# Nanobody recognition of a HEAT repeat domain-containing protein

The target was a HEAT repeat domain-containing protein from Bacillaceae.

Target sequence: MIVDGLGKFKDKKVIPVLVGLLEDKDVQGHALSALSKFKEPELITYIKPFVNHEITWIRYIAKRAISKLKKLSKE

Starting nanobody, numbered sequentially: QVQLVESGGGLVQAGGSLRLSCTASGYAIRTAEMAWYRQAPGKERELVAAIYLLNYTEYADSVKGRFTISRDNTKNTVSLQMDSLKPEDTAVYYCNARVWLASTARLQSFWGQGTQVTVSS

Modelled complex:
């Protein structure tokens, strides 16, 4: 019960801001990480471009986030 | 309100080329997922090509190597270059945009009216 509500306390109003920050090379990794913490499978569209990113830790975040979000959309 | 207008369809002989264009208004497409779908008579609408942030692209297996999707953020336009056309490419081609709308806090899909591509043998 309580655990189910924690992911919903995040303010979805920040999603457009985080999406805009994905193009900023200085902060795109942090924006991606923050965006991936929303339990919103529809956000895969913004995460997908990063699976082939030149920086390894960014690729890892993207692939892990997509895997988690795909599991949510099945459930 | 997001509106999508397709152009560039027509009749072409097999082996020929066409370039489809889709101009968006009411939203800047830079961060949107933009795609081309097609629907032939009696068949389901299918994804042809998609372009994402940072120009990441995906293609249906049937068009790989022949079709190229591209985006011009300055003109707010997405294009589909179709080379080596085959009769089986005959369909109505639809532009699609998937956009995160702040007002609804969700990803919403918008469609153009479609443009006919006919490939004769």
């Amino acid at each position: 019960m309580i655990v189910d509500g924690l992911g919903k306390f995040k303010d979805k109003k920040v999603i457009p801001v985080l999406v805009g920050l994905l193009e900023d090379k200085d902060v795109q990794g942090h924006a991606l990480s923050a965006l991936s913490k929303f339990k919103e499978p529809e956000l895969i569209t913004y995460i997908k471009p990063f699976v082939n990113h030149e920086i390894t830790w960014i690729r890892y975040i993207a692939k892990r986030a997509i895997s988690k979000l795909k599991k949510l959309s099945k459930e | 309100q997001v509106q999508l207008v397709e152009s560039g369809g027509g009749l072409v002989q097999a082996g020929g080329s066409l370039r489809l264009s889709c101009t968006a208004s009411g939203y800047a497409i830079r961060t949107a997922e933009m795609a081309w779908y097609r629907q032939a008579p009696g068949k389901e609408r299918e994804l042809v090509a998609a372009i994402y942030l940072l120009n990441y692209t995906e293609y249906a297996d049937s068009v790989k190597g022949r079709f190229t999707i591209s985006r011009d953020n300055t003109k707010n336009t997405v294009s589909l270059q179709m080379d080596s056309l085959k009769p089986e490419d005959t369909a109505v081609y639809y532009c699609n945009a998937r956009v995160w709308l702040a007002s609804t806090a969700r990803l919403q899909s918008f469609w153009g009216q479609g443009t006919q591509v006919t490939v004769s043998s």

None of these nanobodies was made or assayed, so every structure and outcome is a prediction.

Mutant 1. The starting nanobody received M34E and L107M. M34 in CDR1 had no steady target contact, while L107 in CDR3 packed against target E42, T45 and Y46 and formed a backbone hydrogen bond to E42. The mutant ranked far worse and was dropped. No reliable complex emerged, leaving the cause uncertain, though a new negative charge beside the binder's own E33 may have unsettled CDR1.

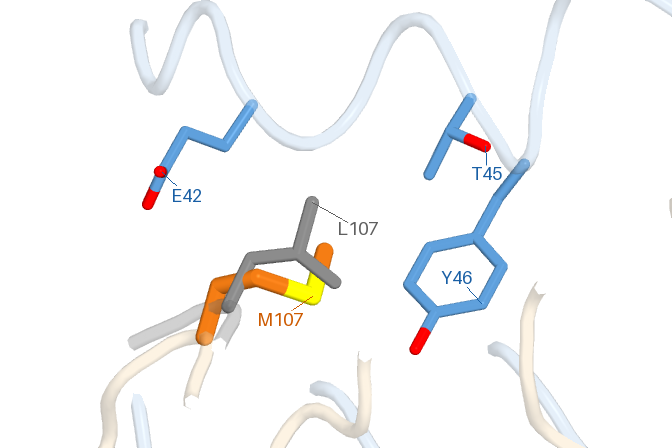
L107M near target E42, T45 and Y46, with the old side chain gray, the new one orange and target residues blue. Here and below, any dashes link polar atoms that lie close in one sampled model; the text counts only contacts that most of the models share.

Mutant 2. T31V and A105S changed a CDR1 residue resting on target V19 and a CDR3 residue resting on K12. The pair ranked worse, so the starting sequence remained the working design. V31 kept V19 and gained a backbone hydrogen bond to Y46, but S105 only grazed K12. That looser contact may have outweighed the gain.

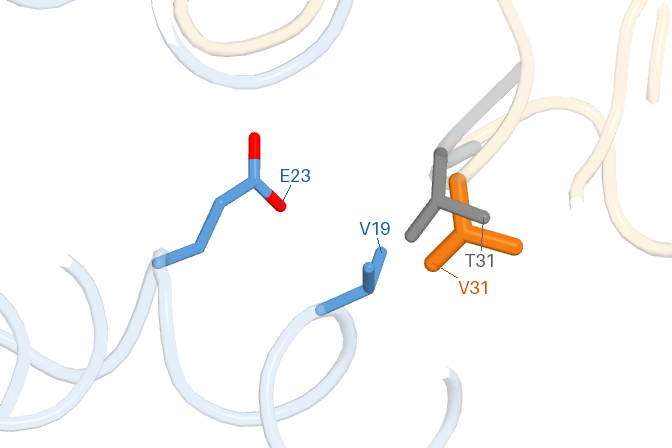
T31V beside target V19 and E23.

Mutant 3. Both A28T and E33R lay in CDR1, where A28 had no steady target contact and E33 hydrogen-bonded to target T45. This mutant ranked better and became the working design. T28 still made no steady contact, while R33 packed against T45, which binder L107 ceased to touch. Arginine's long chain may have covered T45 more usefully than the glutamate had, although the two changes were never separated.

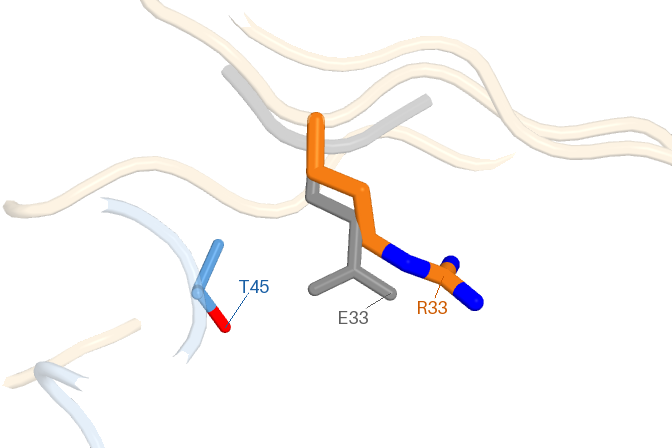
E33R beside target T45.

Mutant 4. T31I and A105L put larger nonpolar side chains at the positions touching target V19 and K12. The result ranked below the working design and was discarded. I31 now reached E23 as well as V19, and L105 reached K13 as well as K12. The added packing did not explain the decline, unless nonpolar bulk sat poorly beside these charged residues.

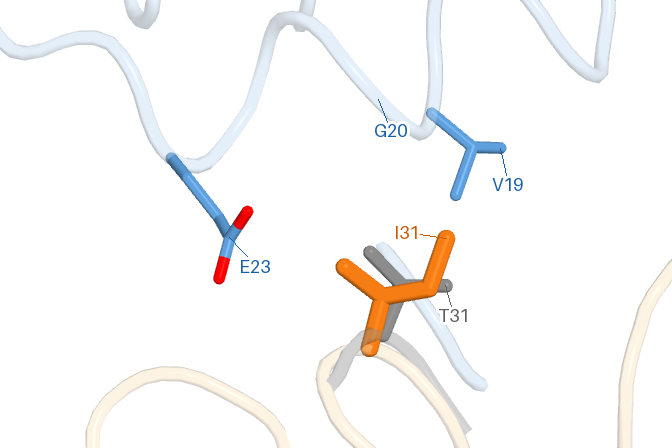
T31I with target V19, G20 and E23.

Mutant 5. R30A was paired with Y56F. R30 in CDR1 packed against target E23 and formed a salt bridge with it, and Y56 in CDR2 lay on K48, P49 and V51. A far worse ranking followed, and neither change was kept. The binding arrangement could not be predicted with confidence. Alanine cannot form the salt bridge, a plausible cause, but the missing tyrosine hydroxyl may also have mattered.

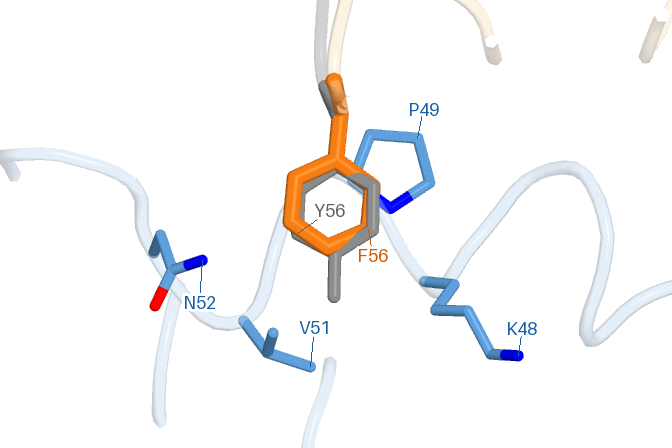
Y56F near target K48, P49, V51 and N52.

Mutant 6. T31I was combined with Y52R. T31 touched target V19, while Y52 in CDR2 packed against T45, K48 and P49 and hydrogen-bonded to K48. The combination ranked far worse and was set aside. It yielded no dependable complex. Since mutant 4 had retained an interface with T31I, suspicion fell on Y52R, which removed an aromatic ring and put a positive charge near K48.

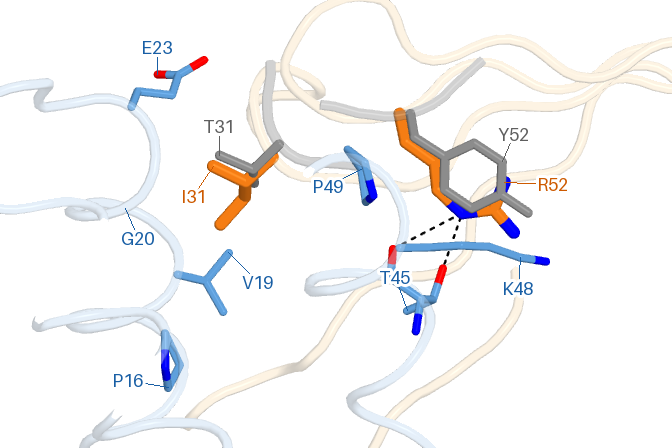
Y52R and T31I with target P16, V19, G20, E23, T45, K48 and P49.

Mutant 7. Y52F and Y56V altered the CDR2 tyrosines that together covered target T45, K48, P49 and V51. Their replacement ranked worse, and both tyrosines stayed. F52 still packed against K48 and P49 but lost T45 and the hydrogen bond, and V56 reached only P49. Although binder L53 picked up Y46, the weaker hold on K48 probably counted for more.

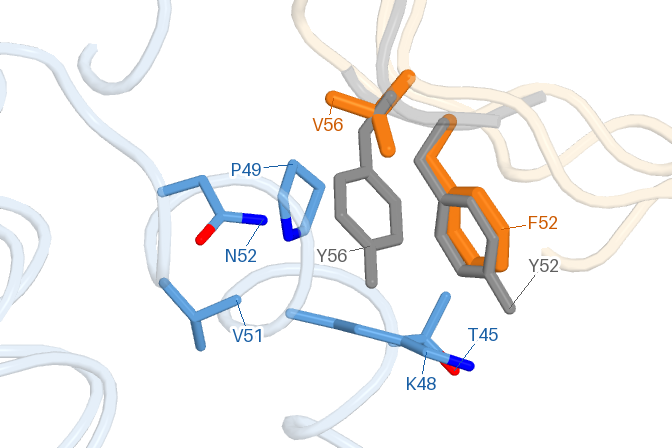
Y52F and Y56V with target T45, K48, P49, V51 and N52.

Mutant 8. R30K changed the salt-bridge partner of target E23, and L107F changed the residue that packed against E42 and Y46 and made a backbone hydrogen bond to E42. The mutant ranked far worse and was not retained. K30 kept the bridge without the packing, while F107 added L43 but lost the hydrogen bond. Binder W100 lost L43, A105 lost K12, and the salt bridge to E42 passed from binder R106 to R98. The rigid ring may have pushed CDR3 out of place.

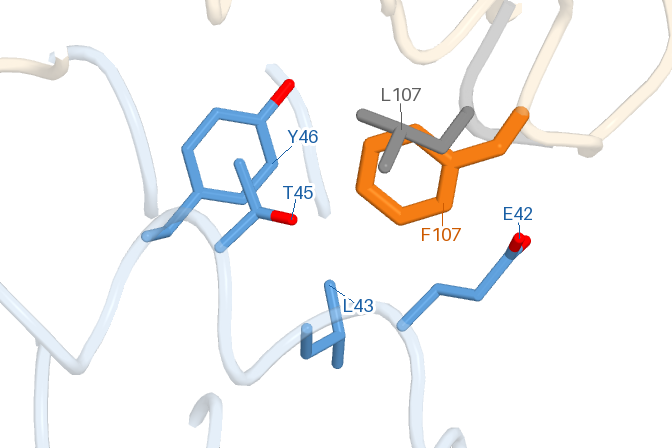
L107F with target E42, L43, T45 and Y46.

Mutant 9. M34E and L107M were introduced into the design carrying T28 and R33. M34 had no steady target contact, and L107 lay against target E42 and Y46. The pair ranked better, giving a new working design. M107 preserved that packing and the backbone hydrogen bond to E42, while E34 made no steady contact. Binder I29 settled onto P16 and V19, and R30 gained a backbone hydrogen bond to Y46. Meanwhile T31 left V19, and R30 and L53 stopped packing against E23. The contrast with mutant 1 suggested that context mattered, perhaps because E34 now had a positive neighbor in R33.

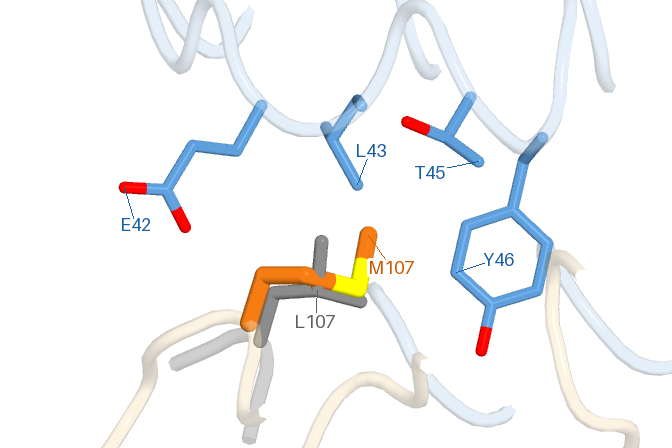
L107M with target E42, L43, T45 and Y46.

Mutant 10. I29V shortened the CDR1 side chain on target P16 and V19, and A105L enlarged one that only brushed K12. The ranking was about the same, so the working design stood. V29 kept both partners, L105 packed against K12 and K13 with a backbone hydrogen bond to K12, and binder L53 regained E23. Valine appeared adequate for this nonpolar patch, and the extra contacts brought no net benefit.

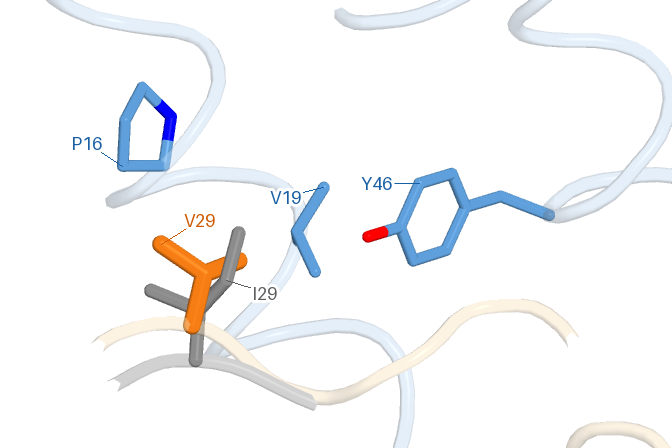
I29V with target P16, V19 and Y46.

Mutant 11. T31I and A105L were applied to the current working design, where T31 only grazed target Y46 and A105 only grazed K12. The mutant ranked roughly level and was not adopted. I31 remained marginal, L105 packed against K12 and K13, and binder I29 lost V19. The pair may have cost less than in mutant 4 because position 31 had moved to the edge of the interface.

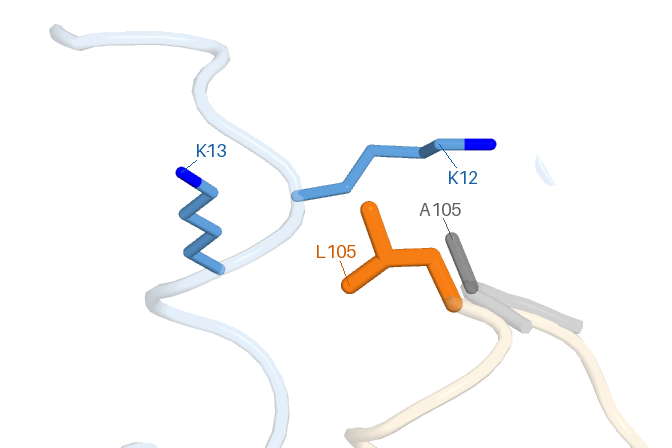
A105L beside target K12 and K13.

Mutant 12. R33F and L53F placed aromatic rings where R33 had touched target T45 and L53, in CDR2, had touched L22 and F50. This ranked far worse, and the changes were dropped. F33 stayed on T45, while F53 left F50 and spread over V19, L22, E23 and Y46. Binder R30 moved onto V19 and G20, and I29 lost P16 and V19. The larger residue at 53 may have crowded CDR1 out of position.

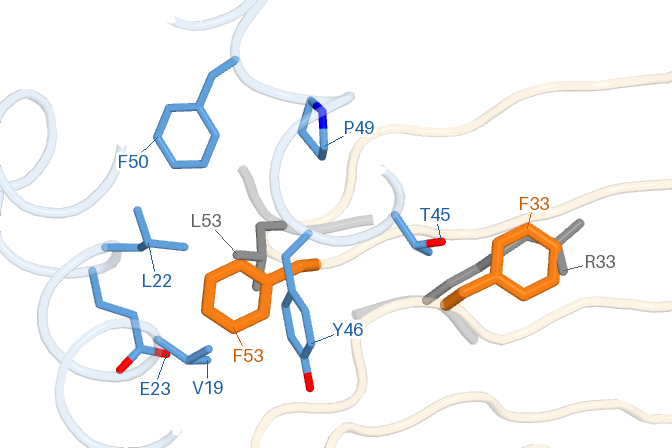
L53F and R33F with target V19, L22, E23, T45, Y46, P49 and F50.

Mutant 13. A32T enlarged a CDR1 residue packed against target T45 and Y46, and R106D reversed the charge of a CDR3 residue just touching E42. The mutant ranked far worse and was discarded. T32 only skimmed Y46, and D106 had no steady contact. Binder I29 lost P16 and V19, and R30 lost its hydrogen bond to Y46, despite new packing by R30, L53 and W100. Crowding at 32 and repulsion from E42 were both plausible causes.

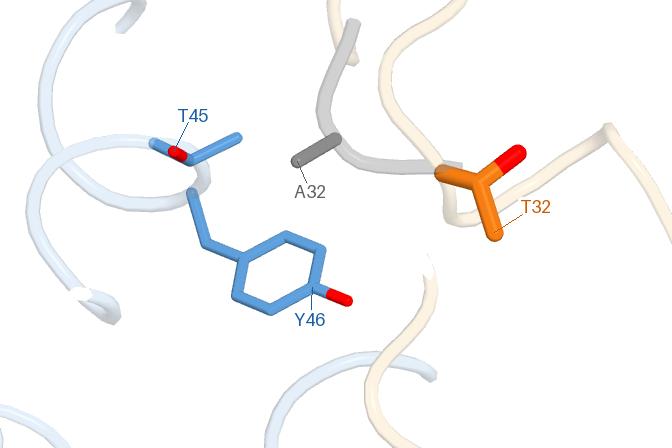
A32T beside target T45 and Y46.

Mutant 14. R30Y replaced the arginine that bridged to target E23 and made a backbone hydrogen bond to Y46, while L54P replaced a CDR2 leucine on P49 and F50. Together they ranked far worse and were not kept. No trustworthy complex was obtained. Tyrosine lacks the charge to pair with E23, and proline could have distorted CDR2, so either might have been responsible.

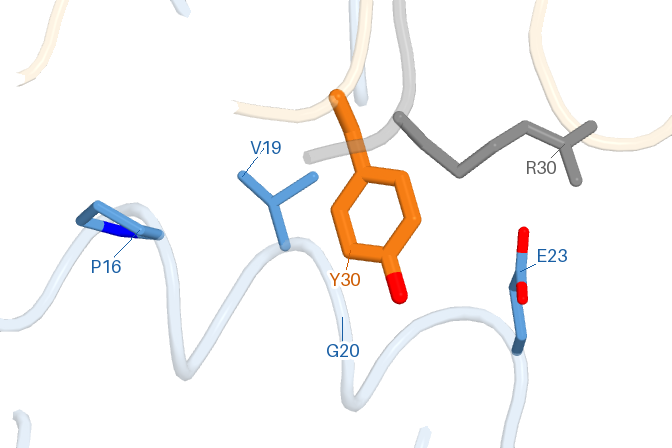
R30Y near target P16, V19, G20 and E23.

Mutant 15. A32V came with W100N. A32 sat against target T45 and Y46, and W100 in CDR3 packed against I15, P16, E40, L43 and Y46, with a backbone hydrogen bond to Y46. The ranking was far worse, leaving the working design in place. The nanobody's placement became uncertain. A small polar asparagine probably could not cover this broad, mostly nonpolar patch, and valine may have been too large at 32.

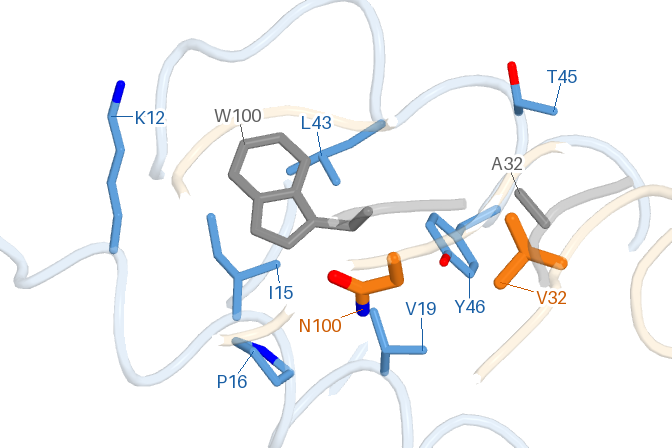
W100N and A32V, overlaid on the working design's pose, with target K12, I15, P16, V19, L43, T45 and Y46.

Mutant 16. R98P and M107I both lay in CDR3. R98 lightly touched target E42 and T45, while M107 packed against E42 and Y46 and formed a backbone hydrogen bond to E42. The mutant ranked far worse and was set aside. It had no reliably predicted interface. Proline's restricted backbone, or isoleucine's branching close to the main chain, may have disturbed the shape of the loop.

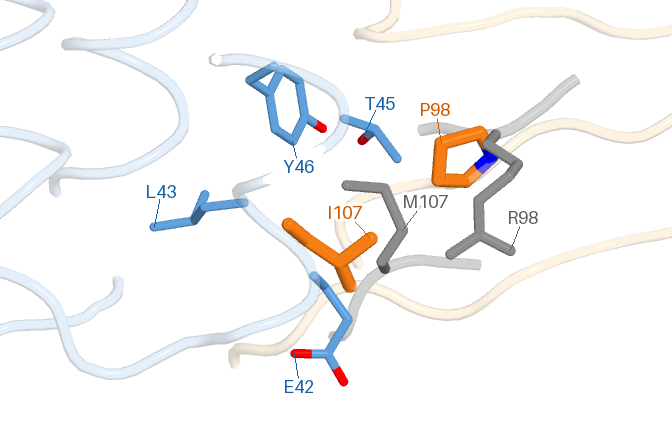
M107I and R98P with target E42, L43, T45 and Y46.

Mutant 17. R30S and W100L changed the binder's partner for target E23 and the ring covering the patch around I15, L43 and Y46. These ranked far worse, and neither was carried forward. The complex could not be modelled with confidence. Leucine preserved nonpolar character but not tryptophan's breadth, and serine gave up the charge, so both sites were probably weakened.

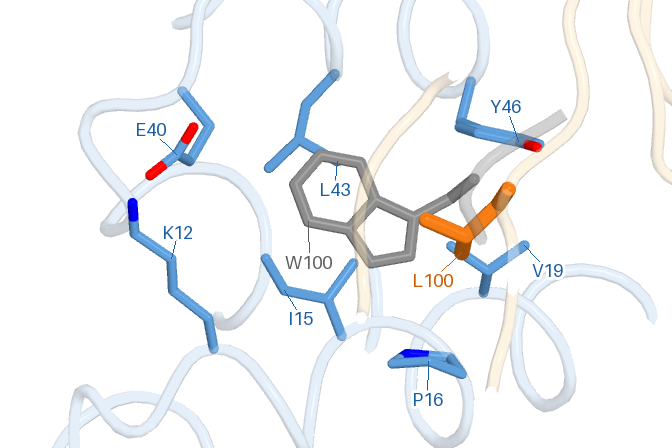
W100L with target K12, I15, P16, V19, E40, L43 and Y46.

Mutant 18. A32K lengthened the side chain against target T45 and Y46, and L53I reshaped the one against L22 and F50. The pair ranked far worse and was dropped. K32 barely reached Y46, while I53 kept its partners and added E23 and P49. Binder I29 lost P16 and V19, and R30 lost its salt bridge. As in mutant 13, a larger residue at 32 may have lifted CDR1 off the target.

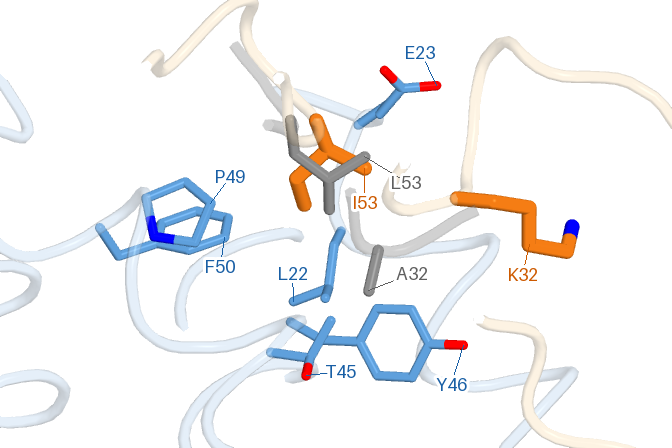
L53I and A32K with target L22, E23, T45, Y46, P49 and F50.

Mutant 19. R30F and W100H put aromatic rings in place of the arginine paired with target E23 and the tryptophan spanning I15, P16, E40, L43 and Y46. The mutant ranked far worse and was not adopted. No dependable binding arrangement was found. Histidine is smaller and more polar than tryptophan, and phenylalanine is uncharged, so aromatic character alone apparently did not suffice.

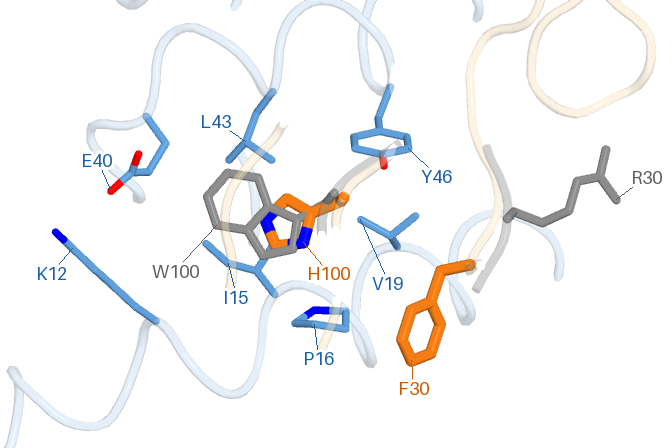
W100H and R30F with target K12, I15, P16, V19, E40, L43 and Y46.

The best design overall was mutant 9, which carried A28T, E33R, M34E and L107M. It ranked far better than the starting nanobody, and its interface was predicted with confidence.

Final sequence: QVQLVESGGGLVQAGGSLRLSCTASGYTIRTAREAWYRQAPGKERELVAAIYLLNYTEYADSVKGRFTISRDNTKNTVSLQMDSLKPEDTAVYYCNARVWLASTARMQSFWGQGTQVTVSS

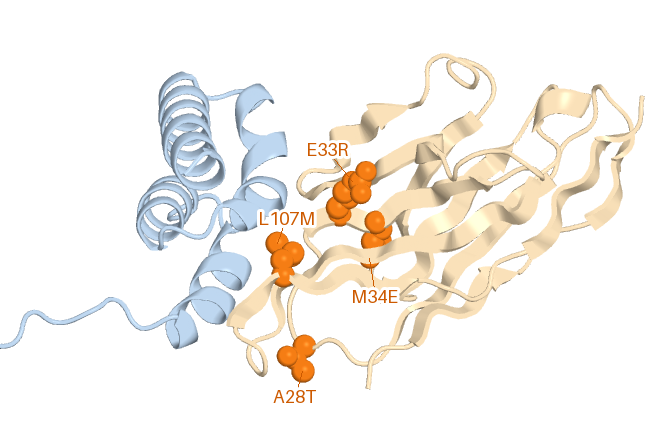
The whole final complex, with the target pale blue, the binder pale orange and side chains that differ from the start as orange spheres.

Because changes came in pairs, the preferences at single positions remained inferences. The predictions favored a binder that surrounded target Y46, with a broad tryptophan at 100 covering the adjoining I15, P16 and L43, and a small alanine at 32 against T45 and Y46. They favored arginine at 30 for target E23, arginine at 33 over T45, and isoleucine or valine at 29 for P16 and V19. At 107, methionine kept the backbone hydrogen bond to E42, but it was favored only together with E34 and after T28 and R33 were in place.

In CDR2, the predictions favored tyrosines at 52 and 56 over target K48 and P49, and leucines at 53 and 54 around F50. Binder E58, never varied, supplied a salt bridge to K48. Extra bulk at 31 and 105 offered no predicted advantage. The predictions argued against shrinking W100, removing the charge at 30, enlarging A32, placing phenylalanine at 53 or 107, and introducing proline at 54 or 98.